The target is a winged helix domain-containing protein from the Acinetobacter calcoaceticus/baumannii complex.

Target sequence: LREFSILFARIITSYQVEIEVEDLNAILSEGYELLLEPASRLLYTEQNGILKFWGNGEELPIVESFATQLKSIADGKSIPFNSELNNTDILENIVQLLNNSILMLLPPAE

Starting minibinder sequence: SGEELMRLAERLASAVDRMPAVTDPGEKDRVRAELLRAWQPLYDALVERGMNFEADQLAKFREPVLQD

Backbone model:
């Protein structure tokens, strides 16, 4: 299923179909997971409790309330995509990361 | 199965890869028809499996095909 999700994301982006916050709202209860897109690079530094992120060589503006979870993703983990992420600023961050191919969504295992 | 989804996605990817290079109107019609033939089984499979995010994204994808 992971291989399908990678190929599917590439198909969708080749026609400039963009993910919107409304699309994410619709799946908050459906058991999706959020994780690093395998071809991307996500790096972070931490100084004085402040996390900064770079995706594919460019600095990423990340809301503070999402930073700890994004750190986990950068360390190679997946996180549940659920109501804990149901905050407009967080969802807008995730939308941009998905549309820039830094993160991907994985449907639930069967 | 996941193999079925992968096969359907690969068929659609092949048709998508051809579309940007198409300039001849007759070729456009043929590639558009292939895109629709590949699109429909994948969409149906996604809906049947309850993969609503993917189905919704693929529904948005259909709009560029209709404009070709």
């Amino acid at each position: 299923l992971r291989e399908f999700s990678i190929l599917f994301a590439r198909i969708i982006t080749s026609y400039q179909v963009e993910i919107e916050v409304e699309d994410l709202n619709a799946i908050l209860s459906e058991g999706y997971e959020l994780l690093l897109e395998p071809a991307s690079r996500l790096l972070y530094t931490e100084q004085n409790g402040i996390l900064k992120f770079w995706g594919n060589g460019e600095e990423l503006p990340i809301v503070e309330s999402f930073a700890t979870q994004l750190k986990s993703i950068a360390d190679g983990k997946s996180i549940p995509f659920n109501s804990e992420l149901n905050n407009t600023d967080i969802l807008e961050n995730i939308v941009q990361l998905l549309n820039n191919s830094i993160l991907m969504l994985l449907p639930p295992a069967e | 199965s996941g193999e079925e989804l992968m096969r359907l996605a690969e068929r659609l990817a092949s048709a998508v890869d051809r579309m940007p290079a198409v300039t001849d109107p007759g070729e456009k019609d043929r590639v558009r028809a292939e895109l629709l033939r590949a699109w429909q089984p994948l969409y149906d499979a996604l809906v049947e499996r309850g993969m609503n995010f993917e189905a919704d994204q693929l529904a948005k994808f259909r709009e560029p095909v209709l404009q070709d």

Every structure and outcome here is a computer prediction of the interface, and none is a laboratory measurement.

The first design makes the replacement V16I in the binder's first helix, where Val16 rests against the target's Tyr15. Predicted binding is essentially unchanged, so the starting sequence remains the running best. Isoleucine keeps the tyrosine contact, and its extra carbon seems to buy nothing, while the binder's Leu12 and Phe61 slip off the target's Ile11.

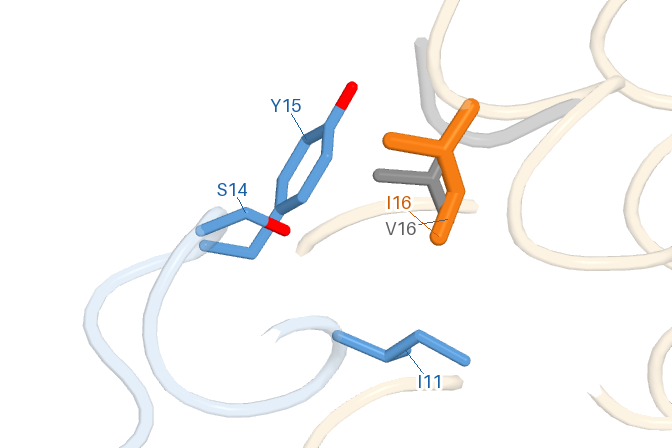
V16I beside the target's Ile11, Ser14 and Tyr15, with the old side chain gray, the new one orange and target residues blue. Throughout, dashed lines are the polar contacts of just the one model drawn; the text follows the consensus of the predictions, so the two can differ.

Next comes A15V, at a first-helix alanine with no lasting contact with the target. The calculation strongly favors it, and it becomes the running best. Valine makes no lasting contact either, but the target's Tyr15 changes partners: it leaves the binder's Val16 and Met19, and packs against and hydrogen-bonds to the binder's Asp68. The benefit is presumably indirect, perhaps a shift in how the binder's helices sit together.

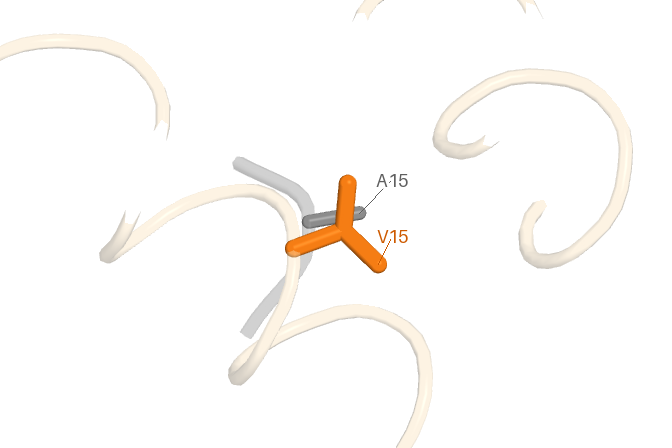
A15V, with no target residue near enough to be drawn.

With Val15 in place, a design combines L42I and P64F. Leu42, in the binder's second helix, touches the target's Phe4, and Pro64, in the third, touches its Tyr15. The pair is predicted to diminish binding. Ile42 lets go of Phe4, and although Phe64 reaches the target's Val17 as well as Tyr15, the binder's Asp68 loses the tyrosine. Either replacement could be responsible.

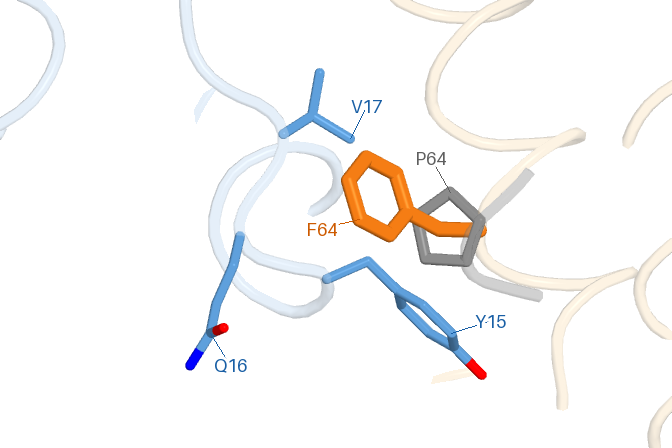
P64F with the target's Tyr15, Gln16 and Val17.

K60R alters a third-helix lysine that lies against the target's Val17, hydrogen-bonds to the backbone of Glu18 and forms salt bridges with Glu20 and Asp23. This design is disfavored by the calculation. Arginine keeps all of these except the Glu20 bridge. Elsewhere, the target's Tyr15 regains the binder's Val16 but loses Pro64 and the hydrogen bond from Asp68, and the binder's Met51 leaves the target's Phe4. These scattered losses may explain the cost.

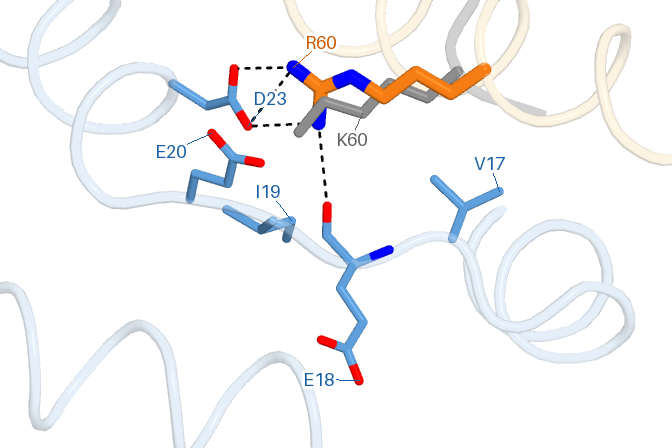
K60R among the target's Val17, Glu18, Ile19, Glu20 and Asp23.

L42I is now made alone, at the leucine that meets the target's Phe4. Predicted binding diminishes sharply, and the binder can no longer be placed with confidence. Isoleucine branches closer to the backbone than leucine, which may suit both the helix and the fit against Phe4 poorly. This replacement could account for the earlier pair's loss, although that pair, with Phe64 present, suffered less.

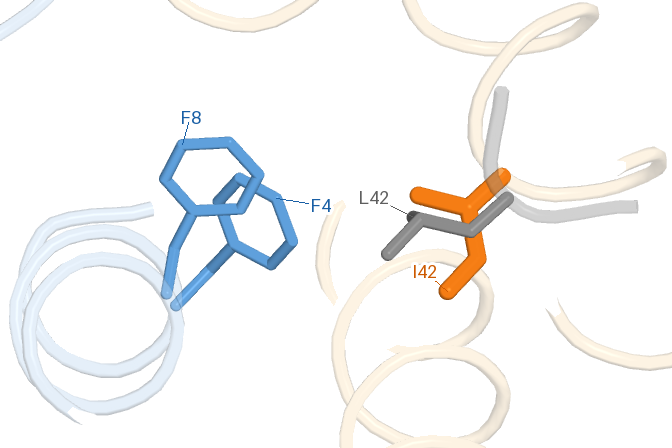
L42I near the target's Phe4 and Phe8.

In the first helix, E10Y replaces a glutamate that leans on the target's Leu7. The calculation disfavors the tyrosine. It still touches Leu7, and the binder's Phe53 gains a backbone hydrogen bond to the target's Tyr32, but the binder's Leu46 and Asp68 lose the target's Phe8 and Tyr15, respectively. The ring finds no new partner and may nudge the binder out of position.

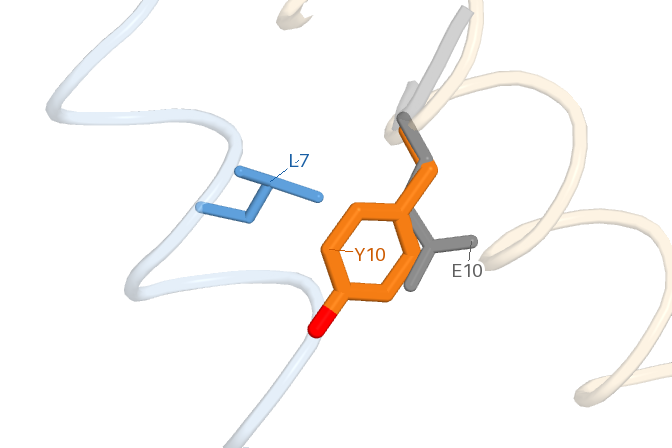
E10Y next to the target's Leu7.

Another design joins L5F and R49H. The binder's Leu5, in the first helix, sits against the target's Phe4, while Arg49, in the second, forms a salt bridge with the target's Glu110. Together they are predicted to diminish binding. Phe5 stays on Phe4, but His49 has no stable partner, and the binder's Leu46 comes off the target's Phe8. The missing bridge is a plausible cause, though this design cannot separate the replacements.

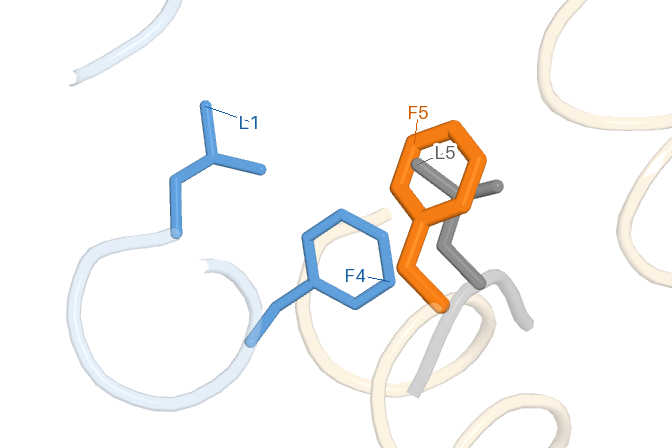
L5F with the target's Leu1 and Phe4.

K60M returns to the lysine that touches the target's Val17, the Glu18 backbone, Glu20 and Asp23. Methionine is heavily disfavored by the calculation, which finds no reliable arrangement for the complex. It has roughly lysine's length but can neither form salt bridges nor donate a side-chain hydrogen bond. This acidic patch probably needs a positive partner.

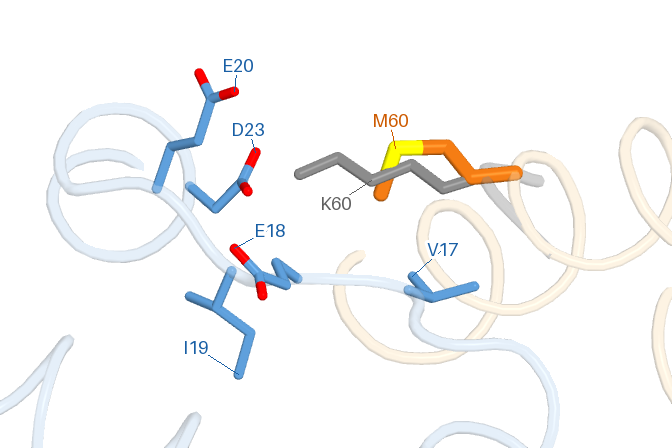
K60M facing the target's Val17, Glu18, Ile19, Glu20 and Asp23.

R49H then appears by itself, at the arginine paired with the target's Glu110. It is predicted to diminish binding. Histidine, shorter and mostly uncharged, does not keep the bridge, and the binder's Asp68 also loses the target's Tyr15. R49H is thus enough to produce a loss like that of the earlier pair, leaving no clear verdict on L5F.

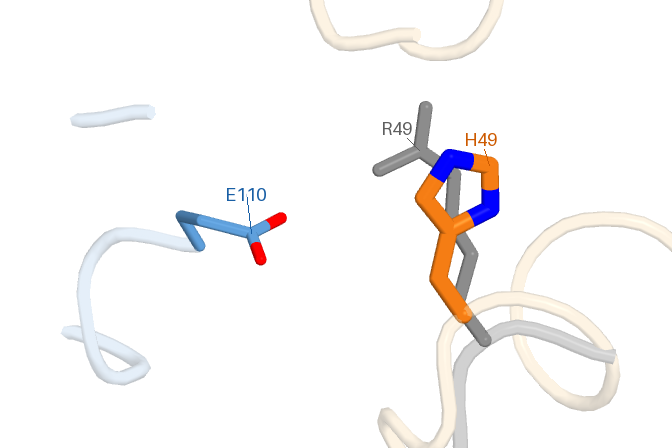
R49H and the target's Glu110.

The following design combines E10D, at the glutamate on the target's Leu7, with K60R, at the lysine spanning the target's Val17 to Asp23. The calculation disfavors it strongly. Asp10 hardly reaches Leu7, and Arg60 again lacks the Glu20 bridge. The binder's Gln57 picks up the target's Ile19, but its Met51 and Asp68 lose Phe4 and Tyr15. Since K60R alone costs less, the short aspartate, a poor helix former, probably adds to the damage.

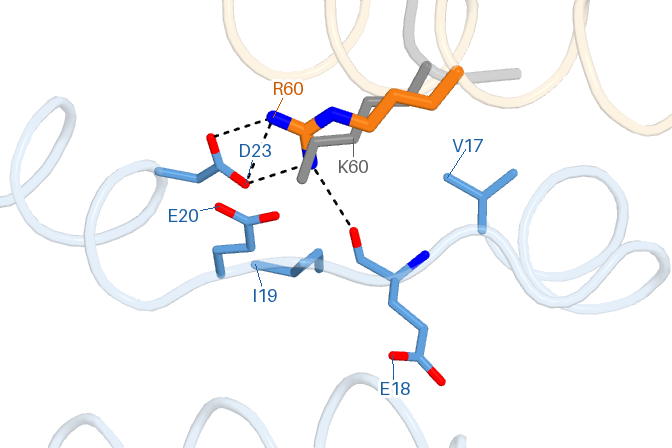
K60R, made here alongside E10D, with the target's Val17, Glu18, Ile19, Glu20 and Asp23.

D17E lengthens a first-helix aspartate that forms a salt bridge with the target's Arg10. The prediction is for diminished binding. Despite carrying the same charge, glutamate does not hold the bridge. The binder's Lys60 also loses the target's Glu20, and the target's Tyr15 loses Pro64 and its hydrogen bond to Asp68. Side-chain length apparently matters here as well as charge.

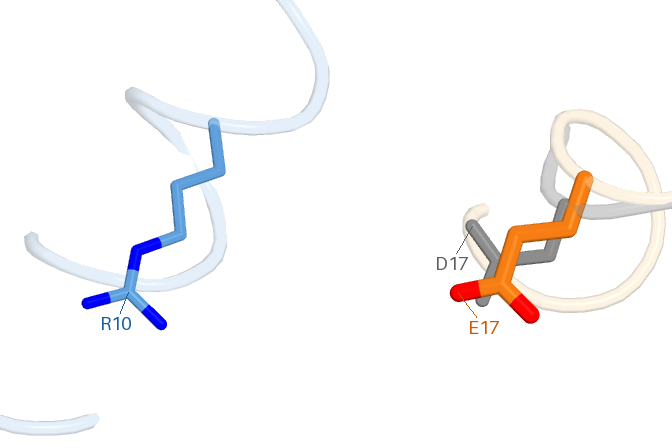
D17E opposite the target's Arg10.

P20H and E54L arrive together. The binder's Pro20, in the first helix, has no persistent target contact, while Glu54, in the third, lies against the target's Phe8 and Tyr32 and hydrogen-bonds to the latter. The pair is predicted to boost binding and joins Val15 in the running best. His20 hydrogen-bonds to the target's Ser14 and nestles against Ser14 and Tyr15. Leu54 gives up Tyr32 but keeps Phe8, a natural neighbor for a nonpolar side chain. Either could supply the gain, which comes even though the binder's Met51 loses the target's Phe4 and Lys60 loses its bridge to the target's Glu20.

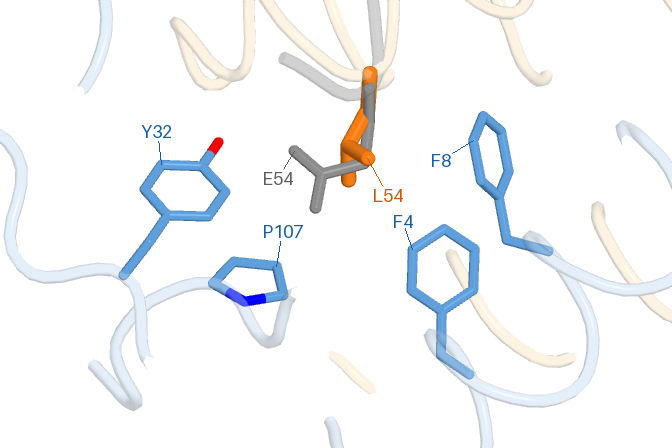
E54L with the target's Phe4, Phe8, Tyr32 and Pro107.

F53Y adds a hydroxyl to a third-helix ring surrounded by the target's Ile19, Asp23, Leu24, Ile27, Tyr32 and Leu105. This replacement is disfavored by the calculation. Tyrosine keeps those neighbors except Leu24 and gains no hydrogen bond. A polar group without a partner is probably costly in such a greasy pocket.

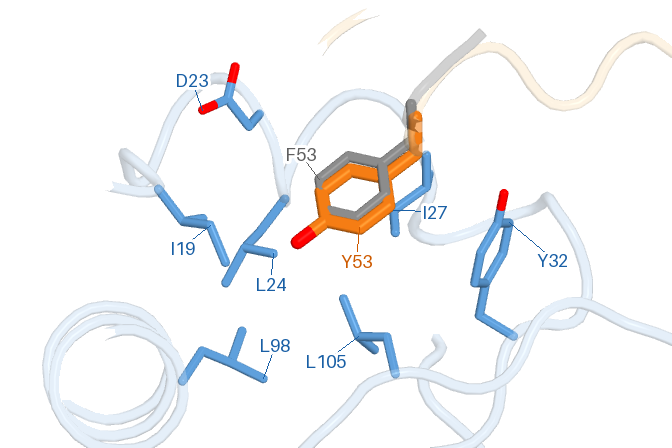
F53Y amid the target's Ile19, Asp23, Leu24, Ile27, Tyr32, Leu98 and Leu105.

E10M and L12F both fall in the first helix, where Glu10 touches the target's Leu7 and Leu12 its Ile11. The combination is predicted to diminish binding greatly. Met10 only grazes Leu7, while Phe12 stays on Ile11. The binder's Arg49 and Leu54 gain the target's Glu110 and Phe4, respectively, but its Leu42 loses both Phe4 and Phe8. The bulkier ring might disturb the helix packing, though neither replacement is tested alone.

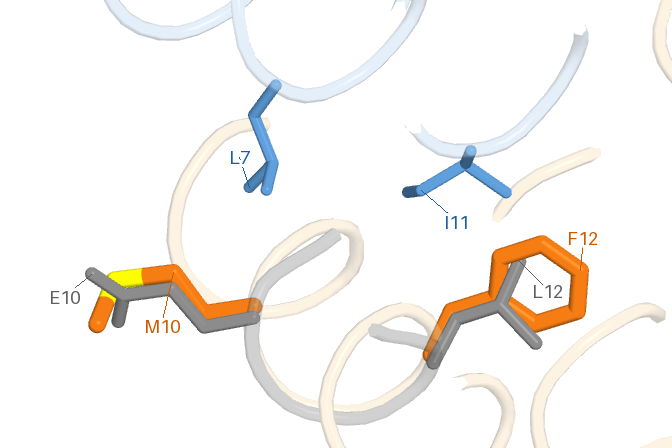
L12F and E10M beside the target's Leu7 and Ile11.

V65I enlarges a third-helix valine that touches the target's Tyr15. The calculation comes out firmly against it, with a large drop in predicted binding. Ile65 does not stay on the tyrosine, and the binder's His20 loses its hydrogen bond to the target's Ser14, although Leu54 gains the target's Phe4. Space around Tyr15 may be too tight for the extra carbon.

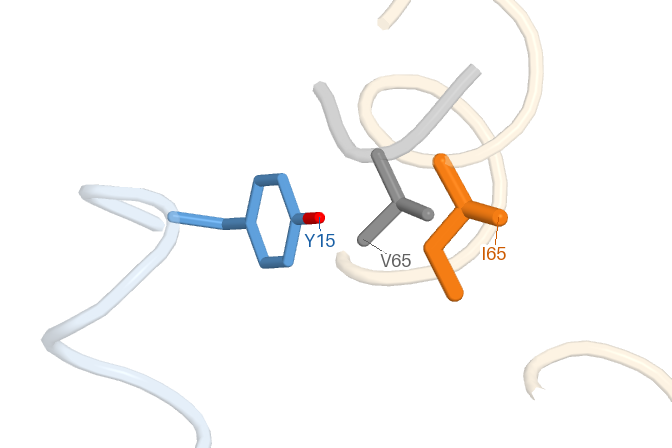
V65I near the target's Tyr15.

F61Q replaces the third-helix ring that fits among the target's Ile11, Ile12, Tyr15 and Val17. Glutamine is strongly disfavored by the calculation, and no dependable model of the complex emerges. A flexible polar side chain is a poor substitute for a broad nonpolar face, so Phe61 is likely one of the binder's anchors.

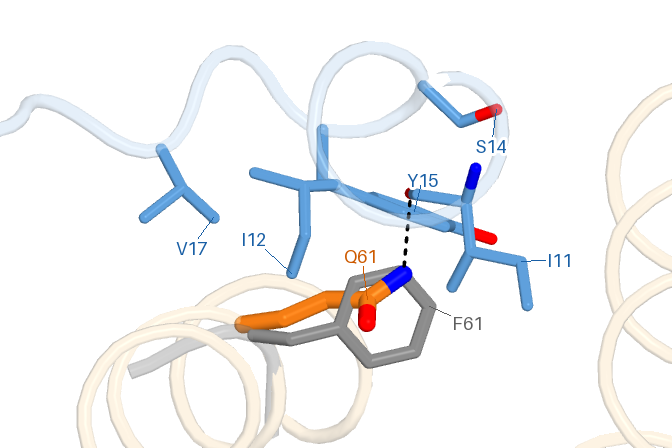
F61Q with the target's Ile11, Ile12, Ser14, Tyr15 and Val17.

K60R is now made on the running best that carries His20 and Leu54, where Lys60 touches the target's Val17, the Glu18 backbone and Asp23. Here it is predicted to boost binding, and it is carried forward. Arginine keeps the same partners, so the contacts alone do not explain the gain. One possibility is that, with the bridge to the target's Glu20 already gone, arginine has nothing to forfeit and its broad charged tip serves Asp23 better. The same replacement can fare differently as the rest of the binder changes.

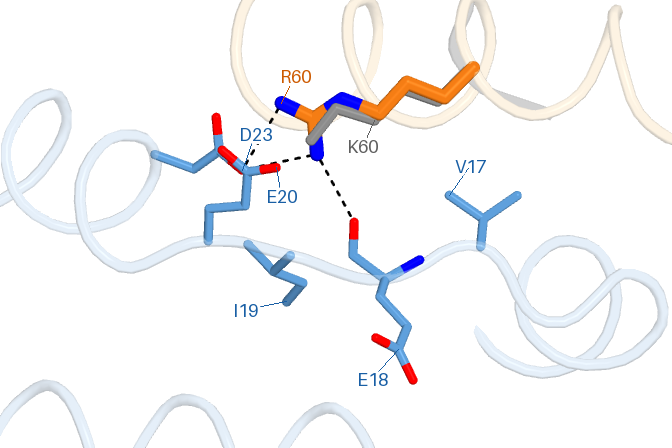
K60R alongside the target's Val17, Glu18, Ile19, Glu20 and Asp23.

E3P changes a glutamate near the start of the first helix that has no regular contact with the target. The calculation is indifferent, and the running best stands. Proline makes no lasting contact either, and is probably tolerated because a helix's first turn does not need the backbone hydrogen that proline lacks.

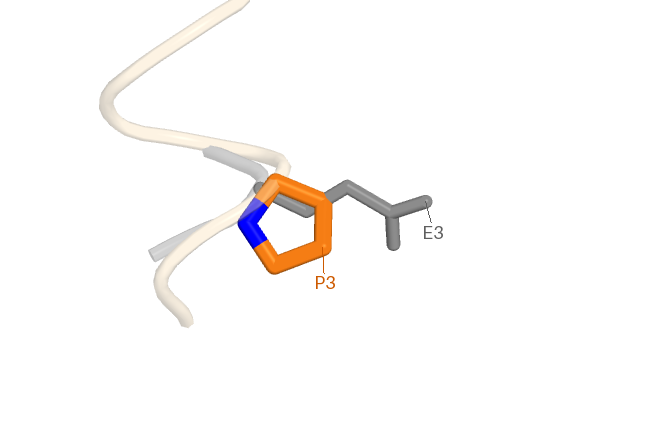
E3P, with no target residue close enough to show.

The best design overall carries A15V, P20H, E54L and K60R. It is strongly favored over the start, and its interface is predicted with confidence.

Final sequence: SGEELMRLAERLASVVDRMHAVTDPGEKDRVRAELLRAWQPLYDALVERGMNFLADQLARFREPVLQD

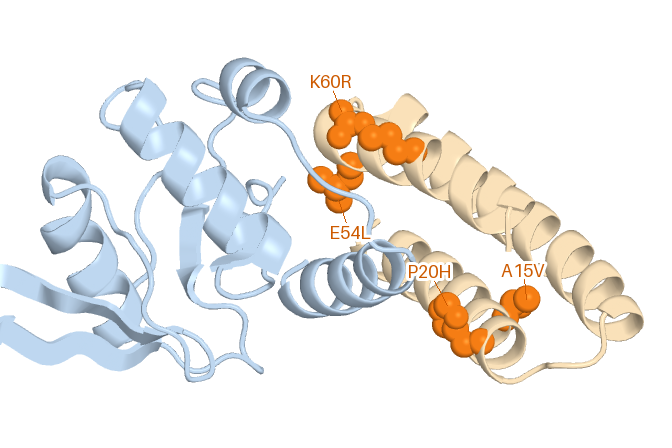
The whole final complex, with the target pale blue, the binder pale orange and side chains that differ from the start as orange spheres.

Against this target, the predictions favor a closely fitted nonpolar core. Binder positions 53 and 61 do best with phenylalanine, the first in the pocket around the target's Leu24 and Ile27, the second against its Ile11, Ile12, Tyr15 and Val17. The binder's Leu42, supported by Leu46 and Leu54, covers the target's Phe4 and Phe8 region. The target's Tyr15 is best enclosed by the binder's His20, Pro64, Val65 and Asp68, though His20 and Leu54 are favored only as a pair. Valine at binder position 15 appears to help from outside the interface.

At the edges, the predictions favor a positive side chain at binder position 60 for the target's Asp23, with lysine or arginine preferred according to context. They also favor a short acid at 17 for the target's Arg10, arginine over histidine at 49, and keeping glutamate at 10. They argue against polar groups at the phenylalanine anchors, a neutral residue at 60, and assuming that a similar side chain will do: isoleucine at 42 or 65 and glutamate at 17 all diminish predicted binding.